The target was a bacterial toxin: MQKKCYFEFNQDKNIALLKEREISFEQVIALIEQDYVLNIQDHPNQGKYPNQKIYVVEIDGYCYLVSCVINEDKVFLKTIIPSRKATKEYIKAKGKKL

The starting binder was a nanobody, numbered sequentially along its chain: QVQLVESGGGLVQPGGSLRLSCAASGFRLDSLIILLTGWFRQAPGQGLEAVAAIRGRTGITYYADSVKGRFTISRDNSKNTLYLQMNSLRAEDTAVYYCAASRNYYPLISELYDYWGQGTLVTVSS

Computed backbone of the complex, before any changes:
């Protein structure tokens, strides 16, 4: 059995994500728990957000950037943003790139 | 901060066995931050070759065709240590073996590994 992880998120943000993008933090949690994460990155603005990480995940043929704060086994999920750049890198260019 | 330190290399006869260890510090092998850890090797005058990898959460393993059935990757999360059990060793297994860790999904592509150990030499004498 893998080490247990604890996930938290803002419920109003989750509702907004469902309404706006038809995607939820619960879907992302399942991908993280099953090792289906494509990449993890430091937040690009380390000066302002030095402790934030970004998971790259795929849902229905598109990639999403999931910003979060990770402290050992606790993960606070902040938002989910679709990424055309990541989709090109991980989905549409596969077979051409590493 | 992240460190990987290999040990267990040495001289062994063909057909012999050897176990390599990789002590990790600065991260947990089963963490949410590192997606893969694995072993790569480099024979004299050759490029890096993938050997084996293991996923951080699920522990699913991957092997290069050249080592399937002879080598076993494993880990001990309580000791934060990765292992490579090498059986039925051959002269072509002679190489410097590196432990590596990746924040990327693809298990056997050396260019996608972010952290590397210093290596340990395995010599299989004919």
């Amino acid at each position: 059995m893998q080490k247990k992880c604890y996930f938290e998120f803002n419920q109003d943000k989750n509702i907004a994500l469902l309404k706006e993008r038809e995607i939820s933090f619960e879907q992302v949690i399942a991908l993280i728990e099953q090792d289906y994460v494509l990449n993890i990155q430091d937040h690009p603005n380390q000066g302002k957000y030095p402790n934030q990480k970004i998971y790259v995940v795929e849902i229905d043929g598109y990639c999403y950037l999931v910003s979060c704060v990770i402290n050992e086994d606790k993960v606070f999920l902040k938002t989910i943003i679709p990424s055309r750049k990541a989709t090109k890198e991980y989905i549409k260019a596969k077979g051409k790139k590493l | 901060q992240v460190q990987l330190v290999e040990s267990g290399g040495g001289l062994v006869q063909p057909g012999g066995s050897l176990r390599l260890s990789c002590a990790a510090s600065g991260f947990r092998l089963d963490s949410l931050i590192i997606l893969l850890t694995g072993w790569f090797r480099q024979a004299p005058g050759q490029g890096l070759e993938a050997v084996a990898a293991i996923r951080g959460r699920t522990g699913i393993t991957y092997y290069a065709d050249s080592v399937k059935g002879r080598f076993t990757i494993s880990r001990d999360n309580s000791k934060n240590t990765l292992y490579l059990q090498m059986n039925s060793l051959r002269a072509e297994d002679t190489a410097v073996y590196y432990c590596a860790a990746s924040r990327n999904y693809y298990p056997l592509i050396s260019e996608l590994y972010d952290y590397w150990g210093q290596g340990t030499l395995v010599t299989v004498s004919s």

All structures and binding outcomes described here were computed, and none was measured experimentally.

## Variant 1: G56R

Gly56, in the binder's CDR2, only grazed the target's loop residue Asp35. Replacing it with arginine was predicted to be harmful. The variant could not be placed reliably on the target, perhaps because so long a side chain crowded this spot.

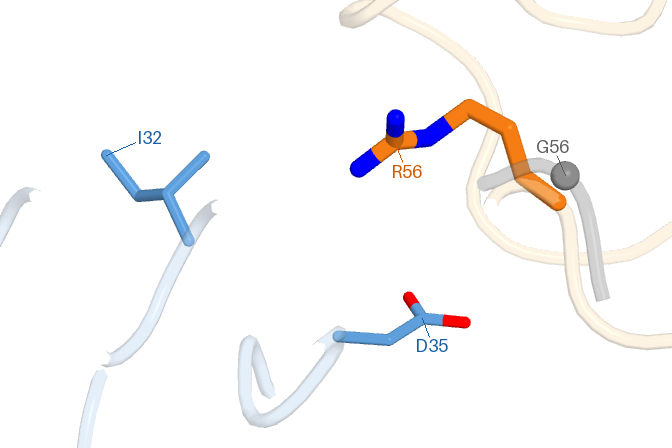
G56R beside target Ile32 and Asp35, with the old side chain gray, the new one orange and target residues blue. Throughout, dashed lines are the polar contacts of just the one model drawn; the discussion ignores those that don't recur across predictions.

## Variant 2: L32I, R103Q and I109T

Three binder residues changed together. Leu32 in CDR1 had rested against target Cys5 and made a backbone hydrogen bond to Tyr55. In CDR3, Arg103 had engaged the target strand at Asn39, Ile40 and Asp42, while Ile109 had touched target Leu98. Predicted affinity fell. No dependable complex emerged, and the loss could not be assigned to any one substitution.

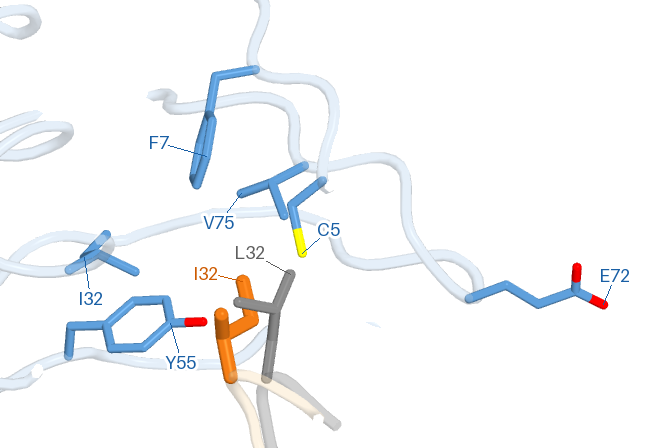
L32I among target Cys5, Phe7, Ile32, Tyr55 and Val75.

## Variant 3: R103E

This substitution reversed a charge. Binder Arg103 had formed a salt bridge with target Asp42 and backbone hydrogen bonds with Asn39 and Ile40, although it also lay near the target's positive Lys53. The predicted effect was strongly negative. The binding geometry was uncertain, but glutamate probably turned the attraction to Asp42 into repulsion.

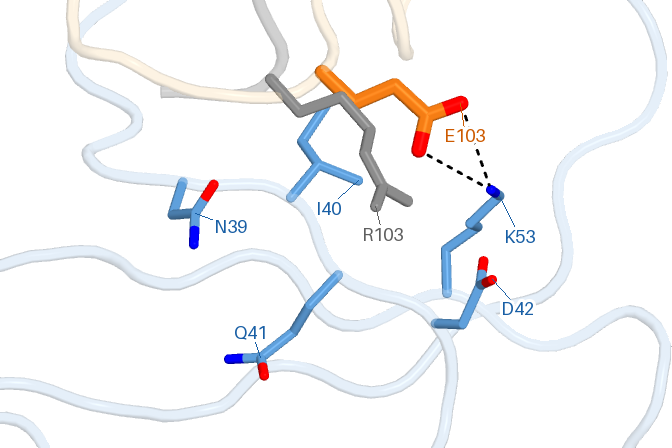
R103E with target Asn39 through Asp42 and Lys53.

## Variant 4: R103K

Lysine retained the positive charge with which Arg103 had met target Asp42. The change was computed to be unfavorable and gave no trustworthy pose. Charge alone seemed insufficient, possibly because arginine reaches farther and can offer a carboxylate two hydrogen bonds at once.

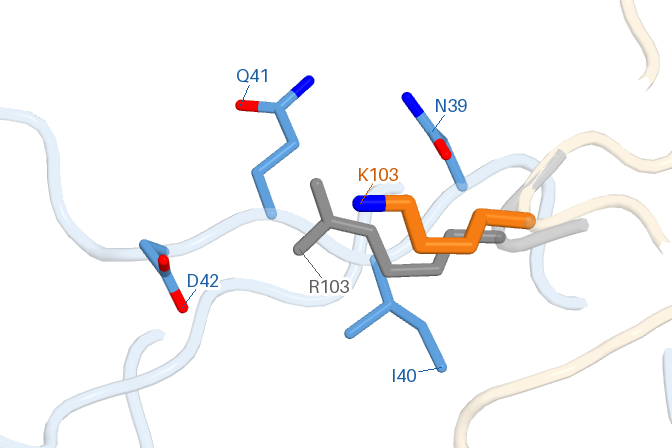
R103K with target Asn39 through Asp42.

## Variant 5: R55H

Histidine replaced Arg55, a CDR2 residue that had lain against target Asp35. Predicted affinity fell sharply, and the new contacts could not be established. Being shorter and mostly neutral, histidine was presumably a poorer partner for the acidic loop residue.

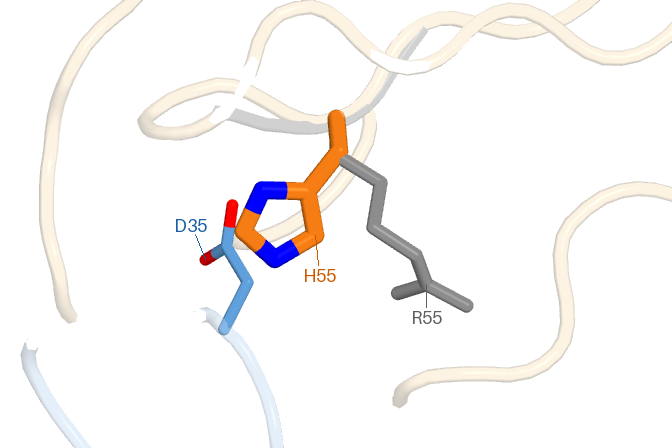
R55H near target Asp35, with the variant laid onto the incumbent's pose.

## Variant 6: R57Y, I109L and E111Y

Arg57 in CDR2 had hydrogen-bonded to the backbone of target Lys3 and made a backbone hydrogen bond to Asp35. In CDR3, Ile109 had met target Leu98, whereas Glu111 had no lasting partner. The combination was predicted to be very harmful and left the binder without a well-defined position. Losing the Arg57 side chain was a plausible cause, but it was not tested separately.

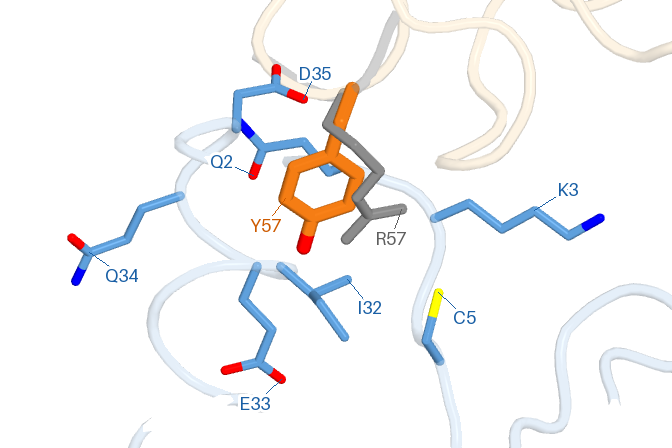
R57Y near target Gln2, Lys3, Glu33 and Asp35, with the variant laid onto the incumbent's pose.

## Variant 7: I109T

Threonine now replaced Ile109, the binder's contact with target Leu98, with no accompanying change. The predicted effect was negative, so the starting design remained the incumbent. Although no reliable structure resulted, a polar hydroxyl probably suited the neighboring leucine less well than a hydrocarbon side chain had.

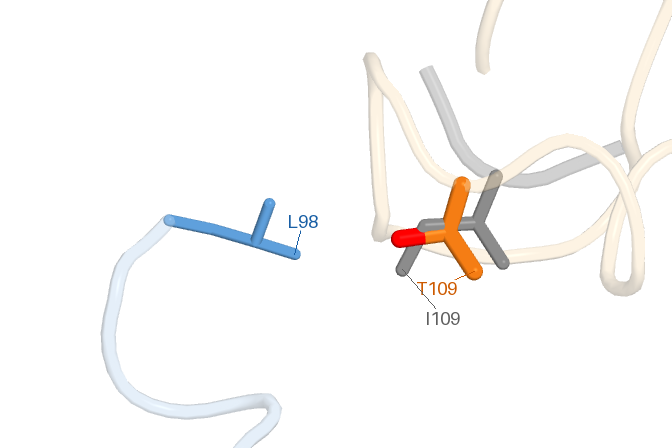
I109T beside target Leu98.

## Variant 8: L32I

Binder Leu32, which had contacted target Cys5 and Tyr55, was changed by itself to isoleucine. Predicted affinity rose, and this variant became the incumbent.

The new residue kept both interactions and also reached the target's own Ile32, in a helix. Elsewhere, binder Asp30 gained a hydrogen bond to the backbone of target Lys3, and binder Arg57 gained a salt bridge with target Glu33, while binder Leu35 lost contact with target Asn39. Branching closer to the backbone apparently fitted this hydrophobic patch better. In variant 2, the accompanying substitutions had evidently masked the benefit.

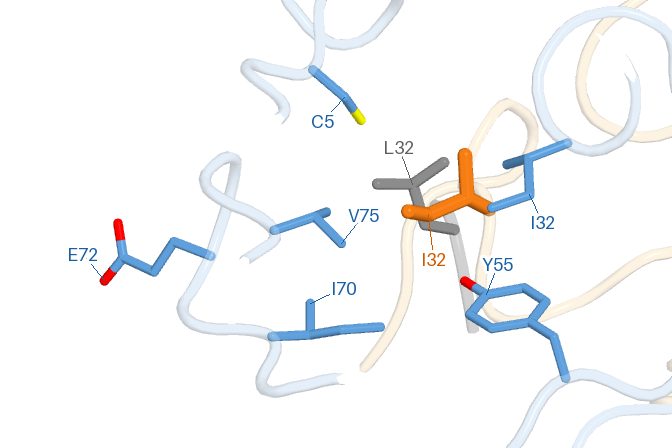
L32I among target Cys5, Ile32, Tyr55, Ile70 and Val75.

## Variant 9: G56S

Serine was placed at binder position 56, where glycine had only brushed target Asp35. The substitution was predicted to be helpful and was carried forward with L32I. Ser56 itself still made little contact, though binder Tyr105 now met target Tyr36. The local contacts did not explain the gain. Serine may have steadied CDR2 while remaining small enough to fit where arginine had not.

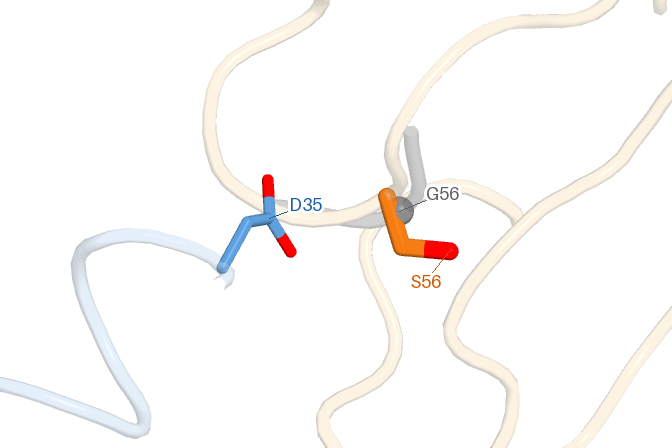
G56S beside target Asp35.

## Variant 10: T58H

Thr58 in CDR2 had nestled against target Gln34 and Asp35, hydrogen-bonding to the latter through both backbone and side chain. Histidine here was computed to be highly unfavorable. No convincing complex was obtained, but exchanging a compact hydroxyl-bearing residue for a ring probably disrupted this close arrangement.

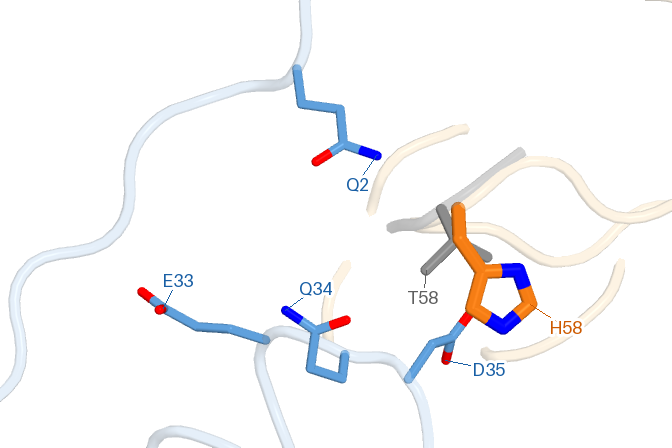
T58H with target Gln2, Glu33, Gln34 and Asp35.

## Variant 11: R103M

Methionine, long but uncharged, replaced binder Arg103, the salt-bridge partner of target Asp42. Predicted affinity fell steeply. Met103 preserved the backbone hydrogen bonds to target Asn39 and Ile40 and leaned against Ile40, but the salt bridge was gone, and binder Tyr105 lost contact with target Tyr36 and Val37. Hydrophobic contact appeared unable to replace the charged interaction.

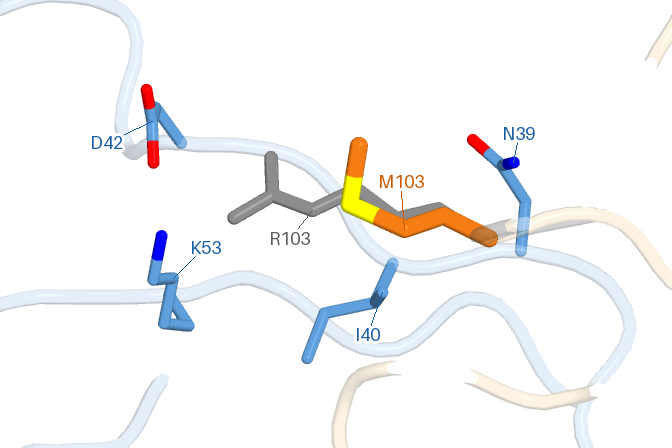
R103M with target Asn39, Ile40, Asp42 and Lys53.

## Variant 12: R28K

Arg28 in CDR1 had made no persistent contact with the target. Changing it to lysine had a negative predicted effect. Lys28 found no partner either, and binder Arg103 lost its backbone hydrogen bond to target Asn39. Nothing at position 28 itself accounted for the result, which may have been indirect.

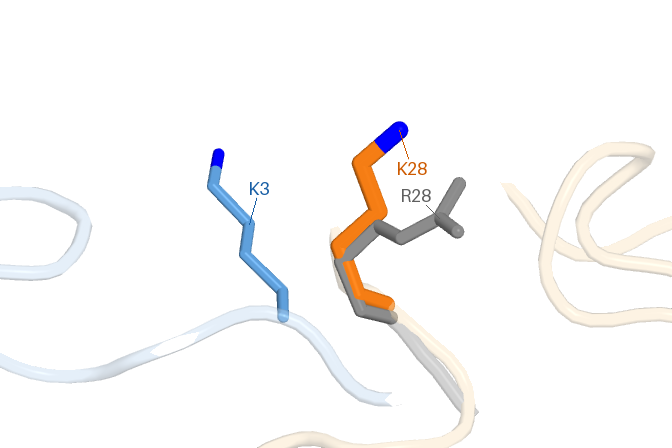
R28K with target Lys3.

## Variant 13: I33T, Y106R and D114N

Ile33 in CDR1 had touched target Lys53 and Ile70. In CDR3, Tyr106 had rested on target Leu98, and Asp114 had no stable contact. Together the substitutions were computed to be favorable, and all three entered the incumbent.

Thr33 retained only the Ile70 contact, Arg106 skimmed target Lys97, and Asn114 remained unengaged. Binder Ile32 gained target Phe7, and binder Tyr105 exchanged target Tyr36 and Val37 for Tyr90, while the bond from binder Arg103 to target Asn39 was lost. The loops may have settled into a better fit, but no single substitution could be credited.

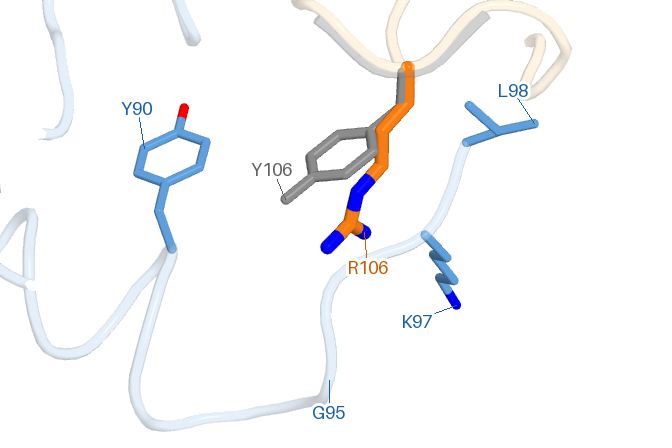
Y106R with target Tyr90, Gly95, Lys97 and Leu98.

## Variant 14: L35Y, R55K and Y62F

Leu35 in CDR1 had sat against target Val37, Asn39 and Ile40. In CDR2, Arg55 had contacted target Asp35, and Tyr62 had no regular partner. This set was predicted to be severely harmful, and its binding mode was unresolved. Crowding by the larger Tyr35 or the shorter reach of Lys55 could have contributed, though their effects were not separated.

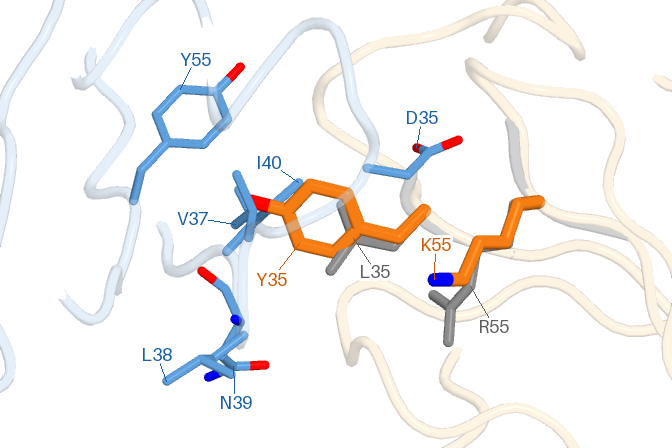
L35Y and R55K near target Asp35, Val37, Asn39 and Ile40, with the variant laid onto the incumbent's pose.

## Variant 15: T33M

Binder Thr33, which had touched target Ile70, was exchanged for methionine. Predicted affinity fell. Met33 reached both Ile70 and Lys53 of the target, as isoleucine once had. Added contact was therefore no guarantee of improvement, and a small side chain may have been easier to accommodate here.

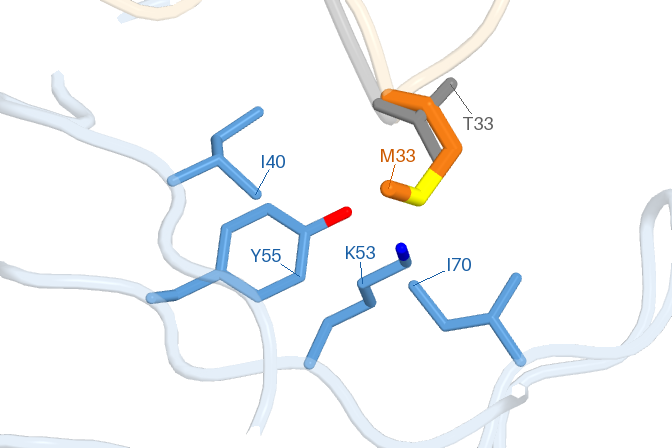
T33M with target Ile40, Lys53, Tyr55 and Ile70.

## Variant 16: I109V

In the incumbent, Ile109 made only glancing contact with target Lys97 and Leu98. Shortening it to valine was predicted to be harmless but brought no clear gain, so isoleucine stayed. Val109 lay against Lys97. Since valine and threonine have similar shapes, the earlier loss with threonine probably reflected polarity more than size, although the two were tested in different incumbents.

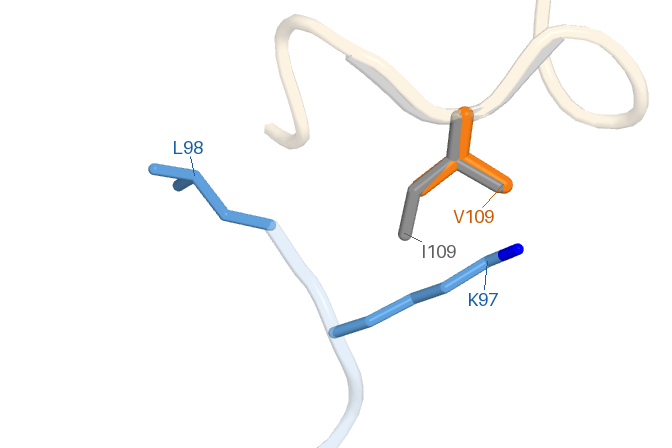
I109V beside target Lys97 and Leu98.

## The final design

Variant 13 ranked best overall. It carried L32I, I33T, G56S, Y106R and D114N, its interface was modelled with confidence, and its predicted affinity stood far above that of the starting design.

Its sequence was: QVQLVESGGGLVQPGGSLRLSCAASGFRLDSITILLTGWFRQAPGQGLEAVAAIRSRTGITYYADSVKGRFTISRDNSKNTLYLQMNSLRAEDTAVYYCAASRNYRPLISELYNYWGQGTLVTVSS

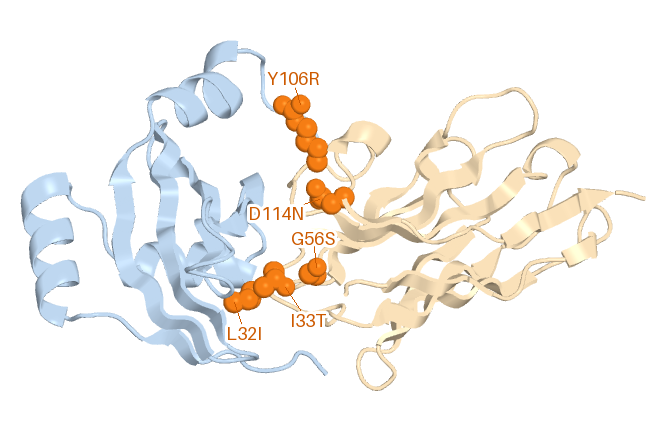
The final complex, with the target pale blue, the binder pale orange and side chains that differ from the start as orange spheres.

The predictions favored a binder that matched the target's acidic sites and its hydrophobic patch. Along the target strand from Leu38 to Asp42, binder Arg103 and Tyr105 supplied backbone hydrogen bonds, with binder Leu35 packed alongside. Arginine was the preferred partner for Asp42, ahead of lysine and far ahead of methionine or glutamate. Around target Glu33 to Asp35, the favored CDR2 combined Arg55 and Arg57 with the small hydroxyl-bearing Ser56 and Thr58. Against target Cys5, Phe7, Ile32 and Val75, isoleucine was preferred to leucine at binder position 32.

At the margins, the predictions favored keeping binder Arg28, threonine over methionine at position 33, and nonpolar isoleucine or valine at 109. They argued against bulky residues at 56 and 58, a polar residue at 109, and replacing the interface arginines, even where the charge was conserved.